Biochemist: The target is a DUF402 domain-containing protein from Actinomycetes, possibly just one domain of it: MGWTSGDTVLYRYGHLGEPRFVNTCRVLADDADGLALWIAPGSPQIESVLPDGRHLRSLPLAQRFEAQRVRRPTRWRGPGIVRLVPPDAEWSIWWFYAAEGGFEGWYGNLESPQVRWEADGLRGVDSADRALDVWILPDGTSSWKDEDEFAILTGRPGWWTAEQVPAIRAAGEHLRRLAAAGAAPFDGRFTDFRPDPSWPAPVLPEGWDRPHLATP

The starting nanobody, numbered sequentially, is: EVQLVESGGGLVRAGGSLRLSCAASLREKIDPGLRLGWFRQDPGKEREFVAAIGYVTGSPSYPDSVKGRFTISKDNARNAVYLQMNNLKPEDTAVYYCAVWSIGIKEGPDLYYWGQGTQVTVSS

Modelled complex:
Amino acid sequence: MGWTSGDTVLYRYGHLGEPRFVNTCRVLADDADGLALWIAPGSPQIESVLPDGRHLRSLPLAQRFEAQRVRRPTRWRGPGIVRLVPPDAEWSIWWFYAAEGGFEGWYGNLESPQVRWEADGLRGVDSADRALDVWILPDGTSSWKDEDEFAILTGRPGWWTAEQVPAIRAAGEHLRRLAAAGAAPFDGRFTDFRPDPSWPAPVLPEGWDRPHLATP
Amino acid sequence: EVQLVESGGGLVRAGGSLRLSCAASLREKIDPGLRLGWFRQDPGKEREFVAAIGYVTGSPSYPDSVKGRFTISKDNARNAVYLQMNNLKPEDTAVYYCAVWSIGIKEGPDLYYWGQGTQVTVSS
Repeated sequence: MGWTSGDTVLYRYGHLGEPRFVNTCRVLADDADGLALWIAPGSPQIESVLPDGRHLRSLPLAQRFEAQRVRRPTRWRGPGIVRLVPPDAEWSIWWFYAAEGGFEGWYGNLESPQVRWEADGLRGVDSADRALDVWILPDGTSSWKDEDEFAILTGRPGWWTAEQVPAIRAAGEHLRRLAAAGAAPFDGRFTDFRPDPSWPAPVLPEGWDRPHLATP
Repeated sequence: EVQLVESGGGLVRAGGSLRLSCAASLREKIDPGLRLGWFRQDPGKEREFVAAIGYVTGSPSYPDSVKGRFTISKDNARNAVYLQMNNLKPEDTAVYYCAVWSIGIKEGPDLYYWGQGTQVTVSS
């Protein structure tokens, strides 16, 4: 694709052809190491909630995957995140920062192979979230996240299959080995990153809801 | 569920010290995004961030207004979070609230639990 620093990109996680979570991102770099994106606090977001507006985590785990959802515009209320999308990977790597800007660790998000697209002046990256994640502390120690969700969703229609589980686990183990060794991408590339305060606020474009292109 | 019980507030002269405590009852997973901390509020004003500590990382953070004077710490054995407040000034007078929240790394913050608050009064 060869996108340029400063370009706006929609990062979309989806299910059964529908984008369910959308972040509006700024391109930091697009090179041989992958696509690096900035997700600013307060940036436009699409989230999925219960029809009454409550967040899905207000339900016990067993009920969440069966609940009807509605999508709504909101603002990203989490930390600033640099998200790296390496080429040909089934993960993305997130640097996250304290409110004052200090680096606090990485998140290894296991996700389907990303699909880049351009249409009608929009740029997007589509993926299907695989629920299983790796938290990585600055010293390289790590732990699994959401193993219970990973177990309950495996094999459900529109989610990954039982046959995919060994490969998904292996991807997470690979990230944990890299982190423990201090190897790229856990080598400090964005540890001192700070956003430029002159960057304009991103805008959620019309057409964010185009059919989702990624499969689990 | 999350339960937060504060103690240690009171009246102190300017230049003095207090130590606030928060007994925190958490349903815990390893989650580097979880924060425990303190906010304060004057009547009629917005809540002001005072200190935070990462539940897993132990990393403290402070605004400039208290940096060097206040120290947050945690004691895993007692499931407690402490705020040591030194060199107190009259402007530190406020109700202090213990809080637990998530930095919301993936889907945004959705866990804000507050204690009942404890009064700190600093007399000149």

Structural biologist: Every structure here is computed, and each effect on binding is a judgment from the modelled interface rather than a measurement.

Biochemist: What does I103T do in the binder's CDR3, where isoleucine rests against target P79 and F96?

Structural biologist: The variant comes out behind in the prediction, with no reliable placement on the target. Threonine is smaller and more polar, so it probably covers those nonpolar rings less well.

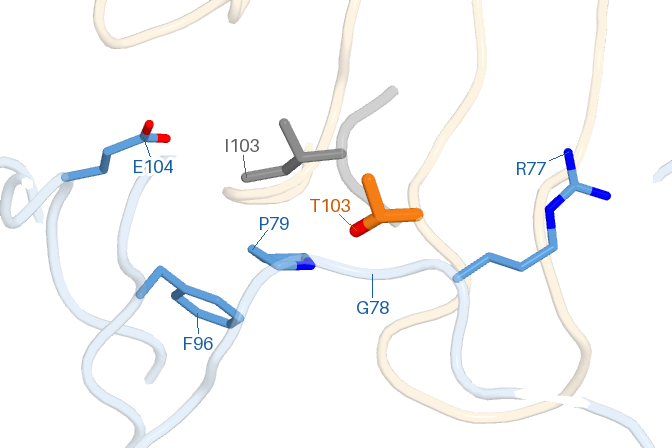
I103T near target P79 and F96, with the old side chain gray, the new one orange and target residues blue. Here and below, any dashes link polar atoms that lie close in one sampled model; the text follows the consensus of the predictions, so the two can differ.

Biochemist: And S61D in CDR2? That serine makes no consistent contact.

Structural biologist: It comes out level in the prediction. The aspartate reaches target A99, but that seems to add little, so the starting design remains the template.

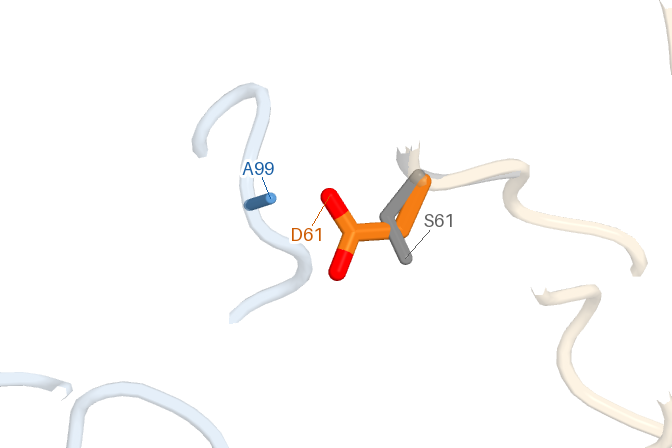
S61D beside target A99, with the old binder superposed on the new pose.

Biochemist: In R35F+P109A, CDR1's arginine has a salt bridge to target E104, and CDR3's proline lies against target R77.

Structural biologist: The prediction puts this pair behind, and the binding mode is uncertain. Losing either the charge pair or proline's rigidity could be responsible.

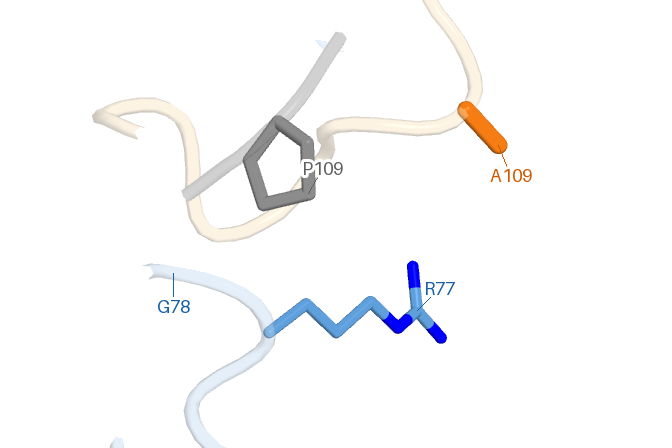
P109A near target R77 and G78, with the variant superposed on the earlier pose.

Biochemist: What about P32K? This CDR1 proline touches target W135 and L137.

Structural biologist: Lysine comes out behind, without a dependable predicted pose. A compact ring likely suits that hydrophobic patch better than a long, charged chain.

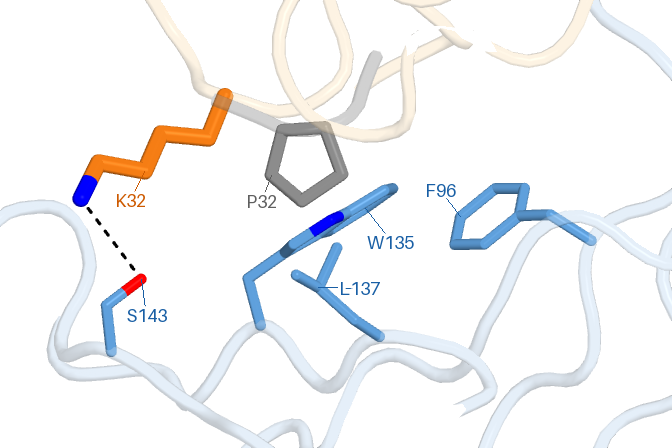
P32K with target F96, W135 and L137.

Biochemist: I105N changes a CDR3 isoleucine nestled among target I81, W94, F96, Y107 and W135.

Structural biologist: In the prediction it falls behind, and no convincing complex forms. Burying an amide in this largely aromatic pocket probably costs hydration that it cannot repay with hydrogen bonds.

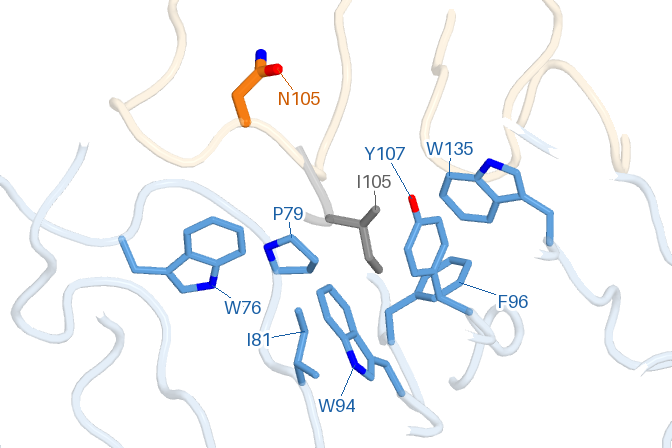
I105N among target W94, F96, Y107 and W135, with the variant superposed on the earlier pose.

Biochemist: How does T57G+I103L fare? CDR2's threonine grazes target E104 and L137, while the isoleucine meets target P79 and F96.

Structural biologist: It comes out behind in the prediction, its placement unclear. Leucine preserves hydrophobicity but alters shape, and glycine may loosen CDR2; their effects cannot be separated.

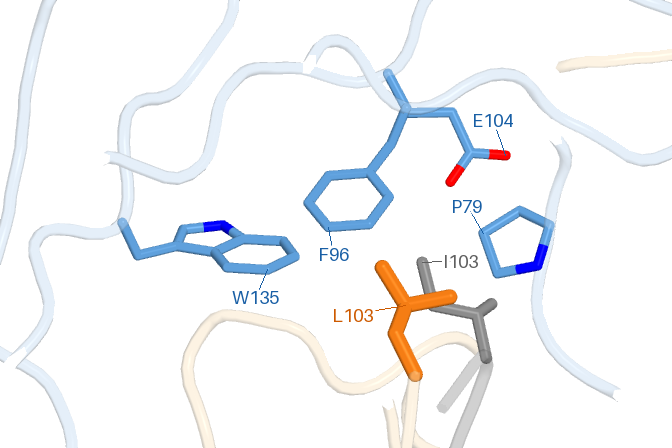
I103L near target P79 and F96.

Biochemist: Take G108N, where a CDR3 glycine just brushes target W76.

Structural biologist: This variant comes out ahead in the prediction and becomes the template. Asparagine lies against target W76 and R77, and hydrogen-bonds to target Q45 and the backbone of R75 and R77. Binder E107 gains a salt bridge to target R57, and binder P109 and D110 add contacts, though binder P32 and I103 each lose one. The amide plausibly anchors the loop through polar groups that glycine leaves unused.

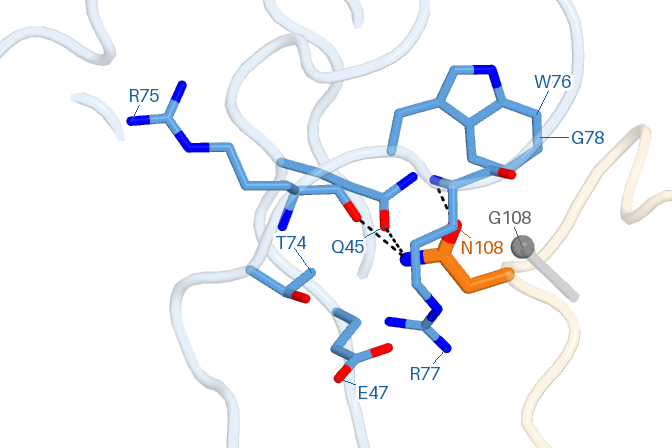
G108N with target Q45, R75, W76 and R77.

Biochemist: And I105P? The isoleucine now contacts target W94, F96, Y107 and W135.

Structural biologist: Proline lands behind in the prediction. It keeps three of those partners but loses F96, suggesting that it fills the pocket less fully.

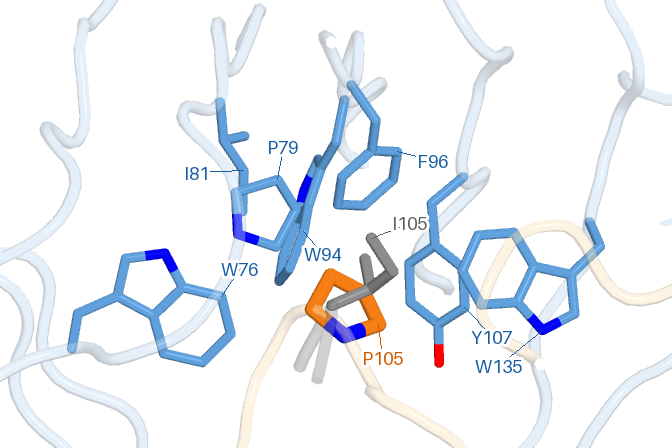
I105P among target W94, F96, Y107 and W135.

Biochemist: E107Y replaces the CDR3 glutamate paired with target R57.

Structural biologist: The prediction places it behind, with no well-defined pose. Tyrosine cannot form that salt bridge, and its bulk may also be awkward here.

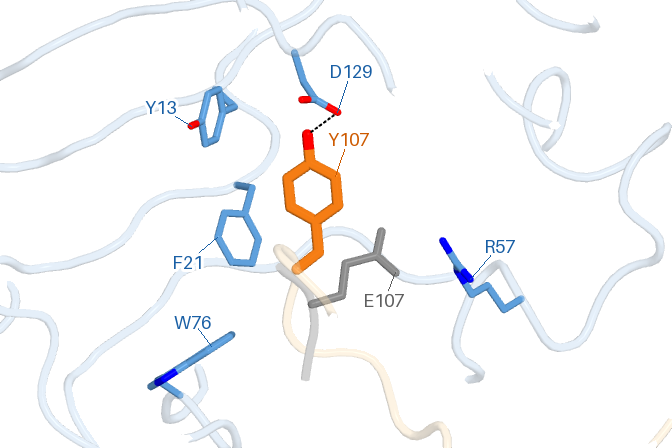
E107Y near target F21, R57 and D129.

Biochemist: What happens with R35Y+I105F? The arginine pairs with target E104, and the isoleucine occupies the aromatic pocket.

Structural biologist: Together they come out far behind, lacking a trustworthy predicted complex. Phenylalanine may crowd the pocket while tyrosine gives up a charge pair, but neither effect is isolated.

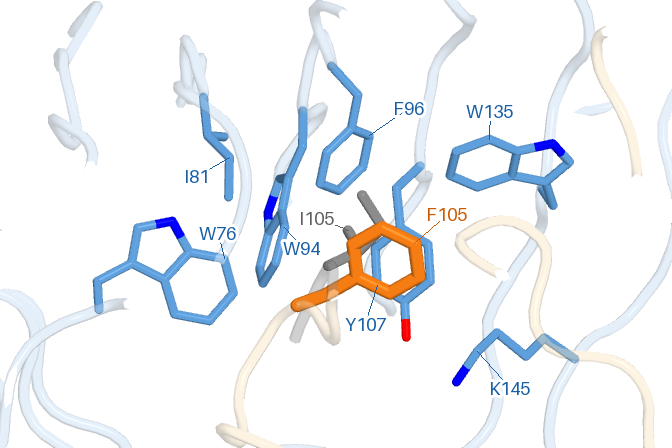
I105F among target W94, F96, Y107 and W135.

Biochemist: In G33N, the original CDR1 glycine only skims target W135.

Structural biologist: Asparagine comes out ahead in the prediction, and the template now carries it alongside N108. It rests on target F96 and W135, and the pose shifts: binder D31 meets target W135, and binder P32 meets target E104 and G105. The salt bridges from binder R35 and E107 disappear, as does binder N108's bond to target Q45. Better coverage of the aromatic surface seems to outweigh those losses.

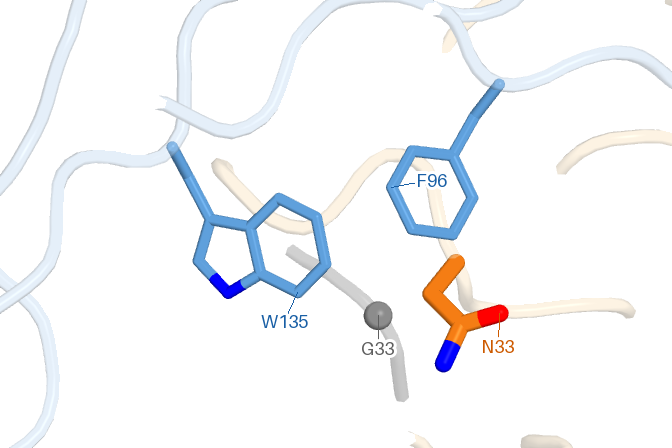
G33N beside target F96 and W135.

Biochemist: Consider P60N+G104Y. CDR2's proline lightly touches target E100, and CDR3's glycine grazes target W76 and R77.

Structural biologist: The pair ends up far behind in the prediction, with its docking unresolved. Tyrosine may not fit where glycine sits, or CDR2 may need proline's stiffness.

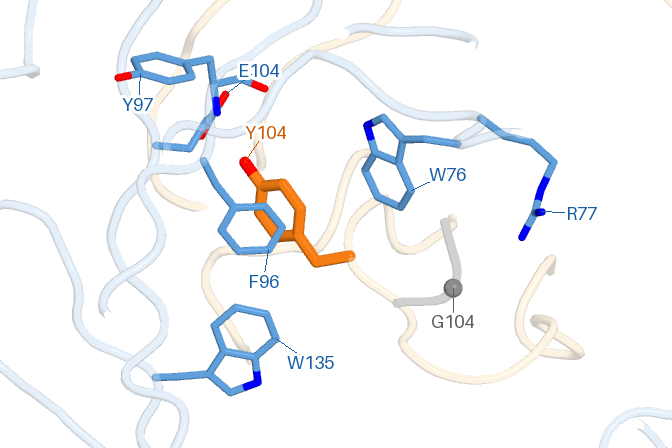
G104Y near target W76 and R77, with the variant superposed on the earlier pose.

Biochemist: And G54N, at a CDR2 glycine in faint contact with target E104?

Structural biologist: That comes out far behind in the prediction. Asparagine finds no steady partner, and the pose moves. Both earlier salt bridges return, but binder P32 leaves target E104 and G105, and binder T57 loses a hydrogen bond to that glutamate. Perhaps this seating needs glycine's small size, though the contacts alone hardly explain so large a drop.

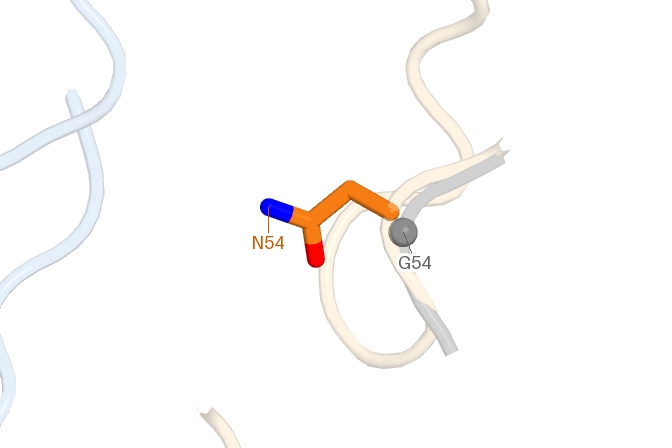
G54N, with the old binder superposed on the new pose and no target residue close enough to draw.

Biochemist: How about R35K+I103F? Here the arginine hydrogen-bonds to target Y97's backbone, and the isoleucine lies along target W76, R77 and G78.

Structural biologist: The prediction has this variant ahead, so both substitutions join the template. Lysine settles against target P79, and phenylalanine keeps isoleucine's partners while also reaching P79. Binder V56 loses target L137. Broader nonpolar coverage of the target loop could explain the gain, but the credit cannot be divided.

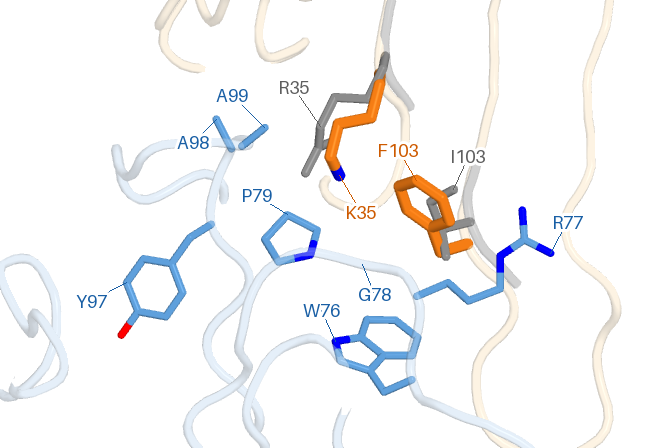
R35K+I103F with target W76, R77, G78, P79 and Y97.

Biochemist: In D31N+V56Y, CDR1's aspartate touches target W135. CDR2's valine touches target E104 and P138, with a backbone hydrogen bond to E104.

Structural biologist: These come out ahead in the prediction and are carried into the template. Asparagine retains W135, while tyrosine retains P138 and the backbone bond. Binder P32 gains target F96, binder I105 regains target W135, and binder S61 hydrogen-bonds to target E100; binder T57 and F103 each shed a contact. Removing a charge beside tryptophan might help, as might setting an aromatic ring against proline.

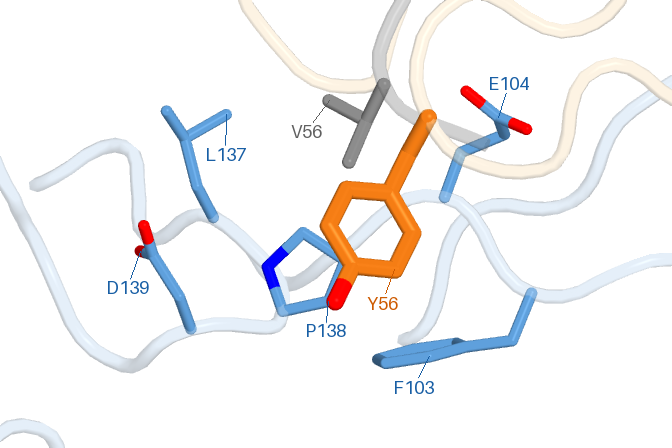
V56Y near target E104, L137 and P138.

Biochemist: What of F103E? The binder's phenylalanine covers target W76, R77 and G78.

Structural biologist: Glutamate comes out far behind in the prediction. Only the G78 contact survives, and no salt bridge forms with R77. As with threonine, a polar group seems a poor replacement for nonpolar surface here.

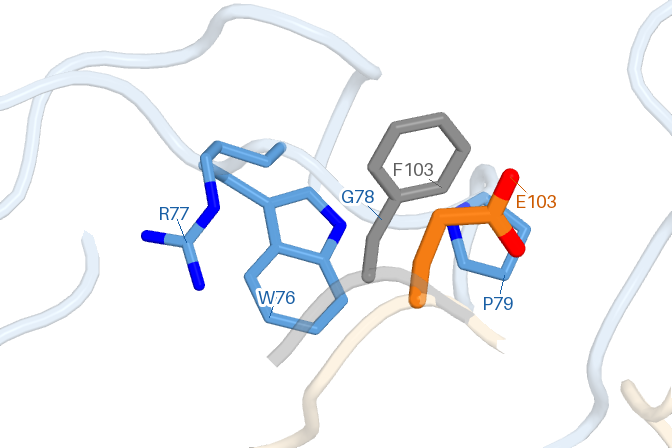
F103E with target W76, R77, G78 and P79.

Biochemist: Which design is best overall?

Structural biologist: The one carrying D31N+G33N+R35K+V56Y+I103F+G108N comes out far ahead of the start, with a confidently predicted interface: EVQLVESGGGLVRAGGSLRLSCAASLREKINPNLKLGWFRQDPGKEREFVAAIGYYTGSPSYPDSVKGRFTISKDNARNAVYLQMNNLKPEDTAVYYCAVWSFGIKENPDLYYWGQGTQVTVSS

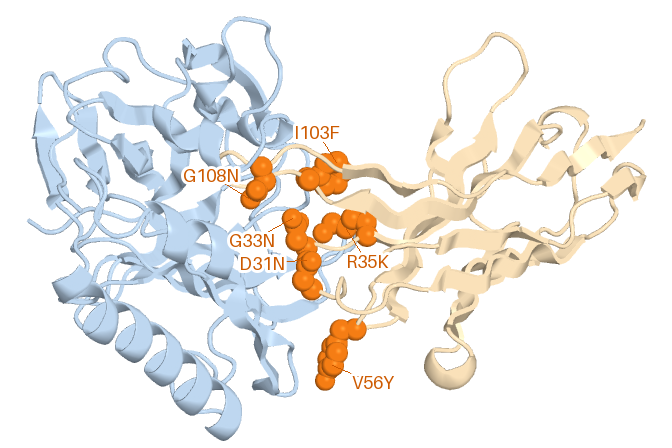
The whole final complex, with the target pale blue, the binder pale orange and side chains differing from the start as orange spheres.

Biochemist: So what does this target want from a binder?

Structural biologist: The predictions favor close coverage of its aromatic surface. Binder I105 supplies a branched hydrophobic chain among target W76, W94, F96, Y107 and W135, while the compact, uncharged N31, P32 and N33 of CDR1 cover target W135 and its neighbors. Binder F103 and K35 provide nonpolar surface along target W76 to P79.

Polar contacts surround that core. CDR2 residues 55 to 57 hydrogen-bond to target E104. Binder K106 pairs with target D129 and D133, and binder D110 with target R77, although neither binder position is varied. An amide is favored at binder 108, finally bonding to target R57. Binder E107 ends up near the like charges of target D129 and E149, so its role is less clear.

The predictions argue against lysine at binder 32, polar residues at 103, asparagine or proline at 105, tyrosine at 107 and asparagine in place of G54. Aromatic residues at binder 35, 104 and 105 are also suspect, though they appear only in paired substitutions.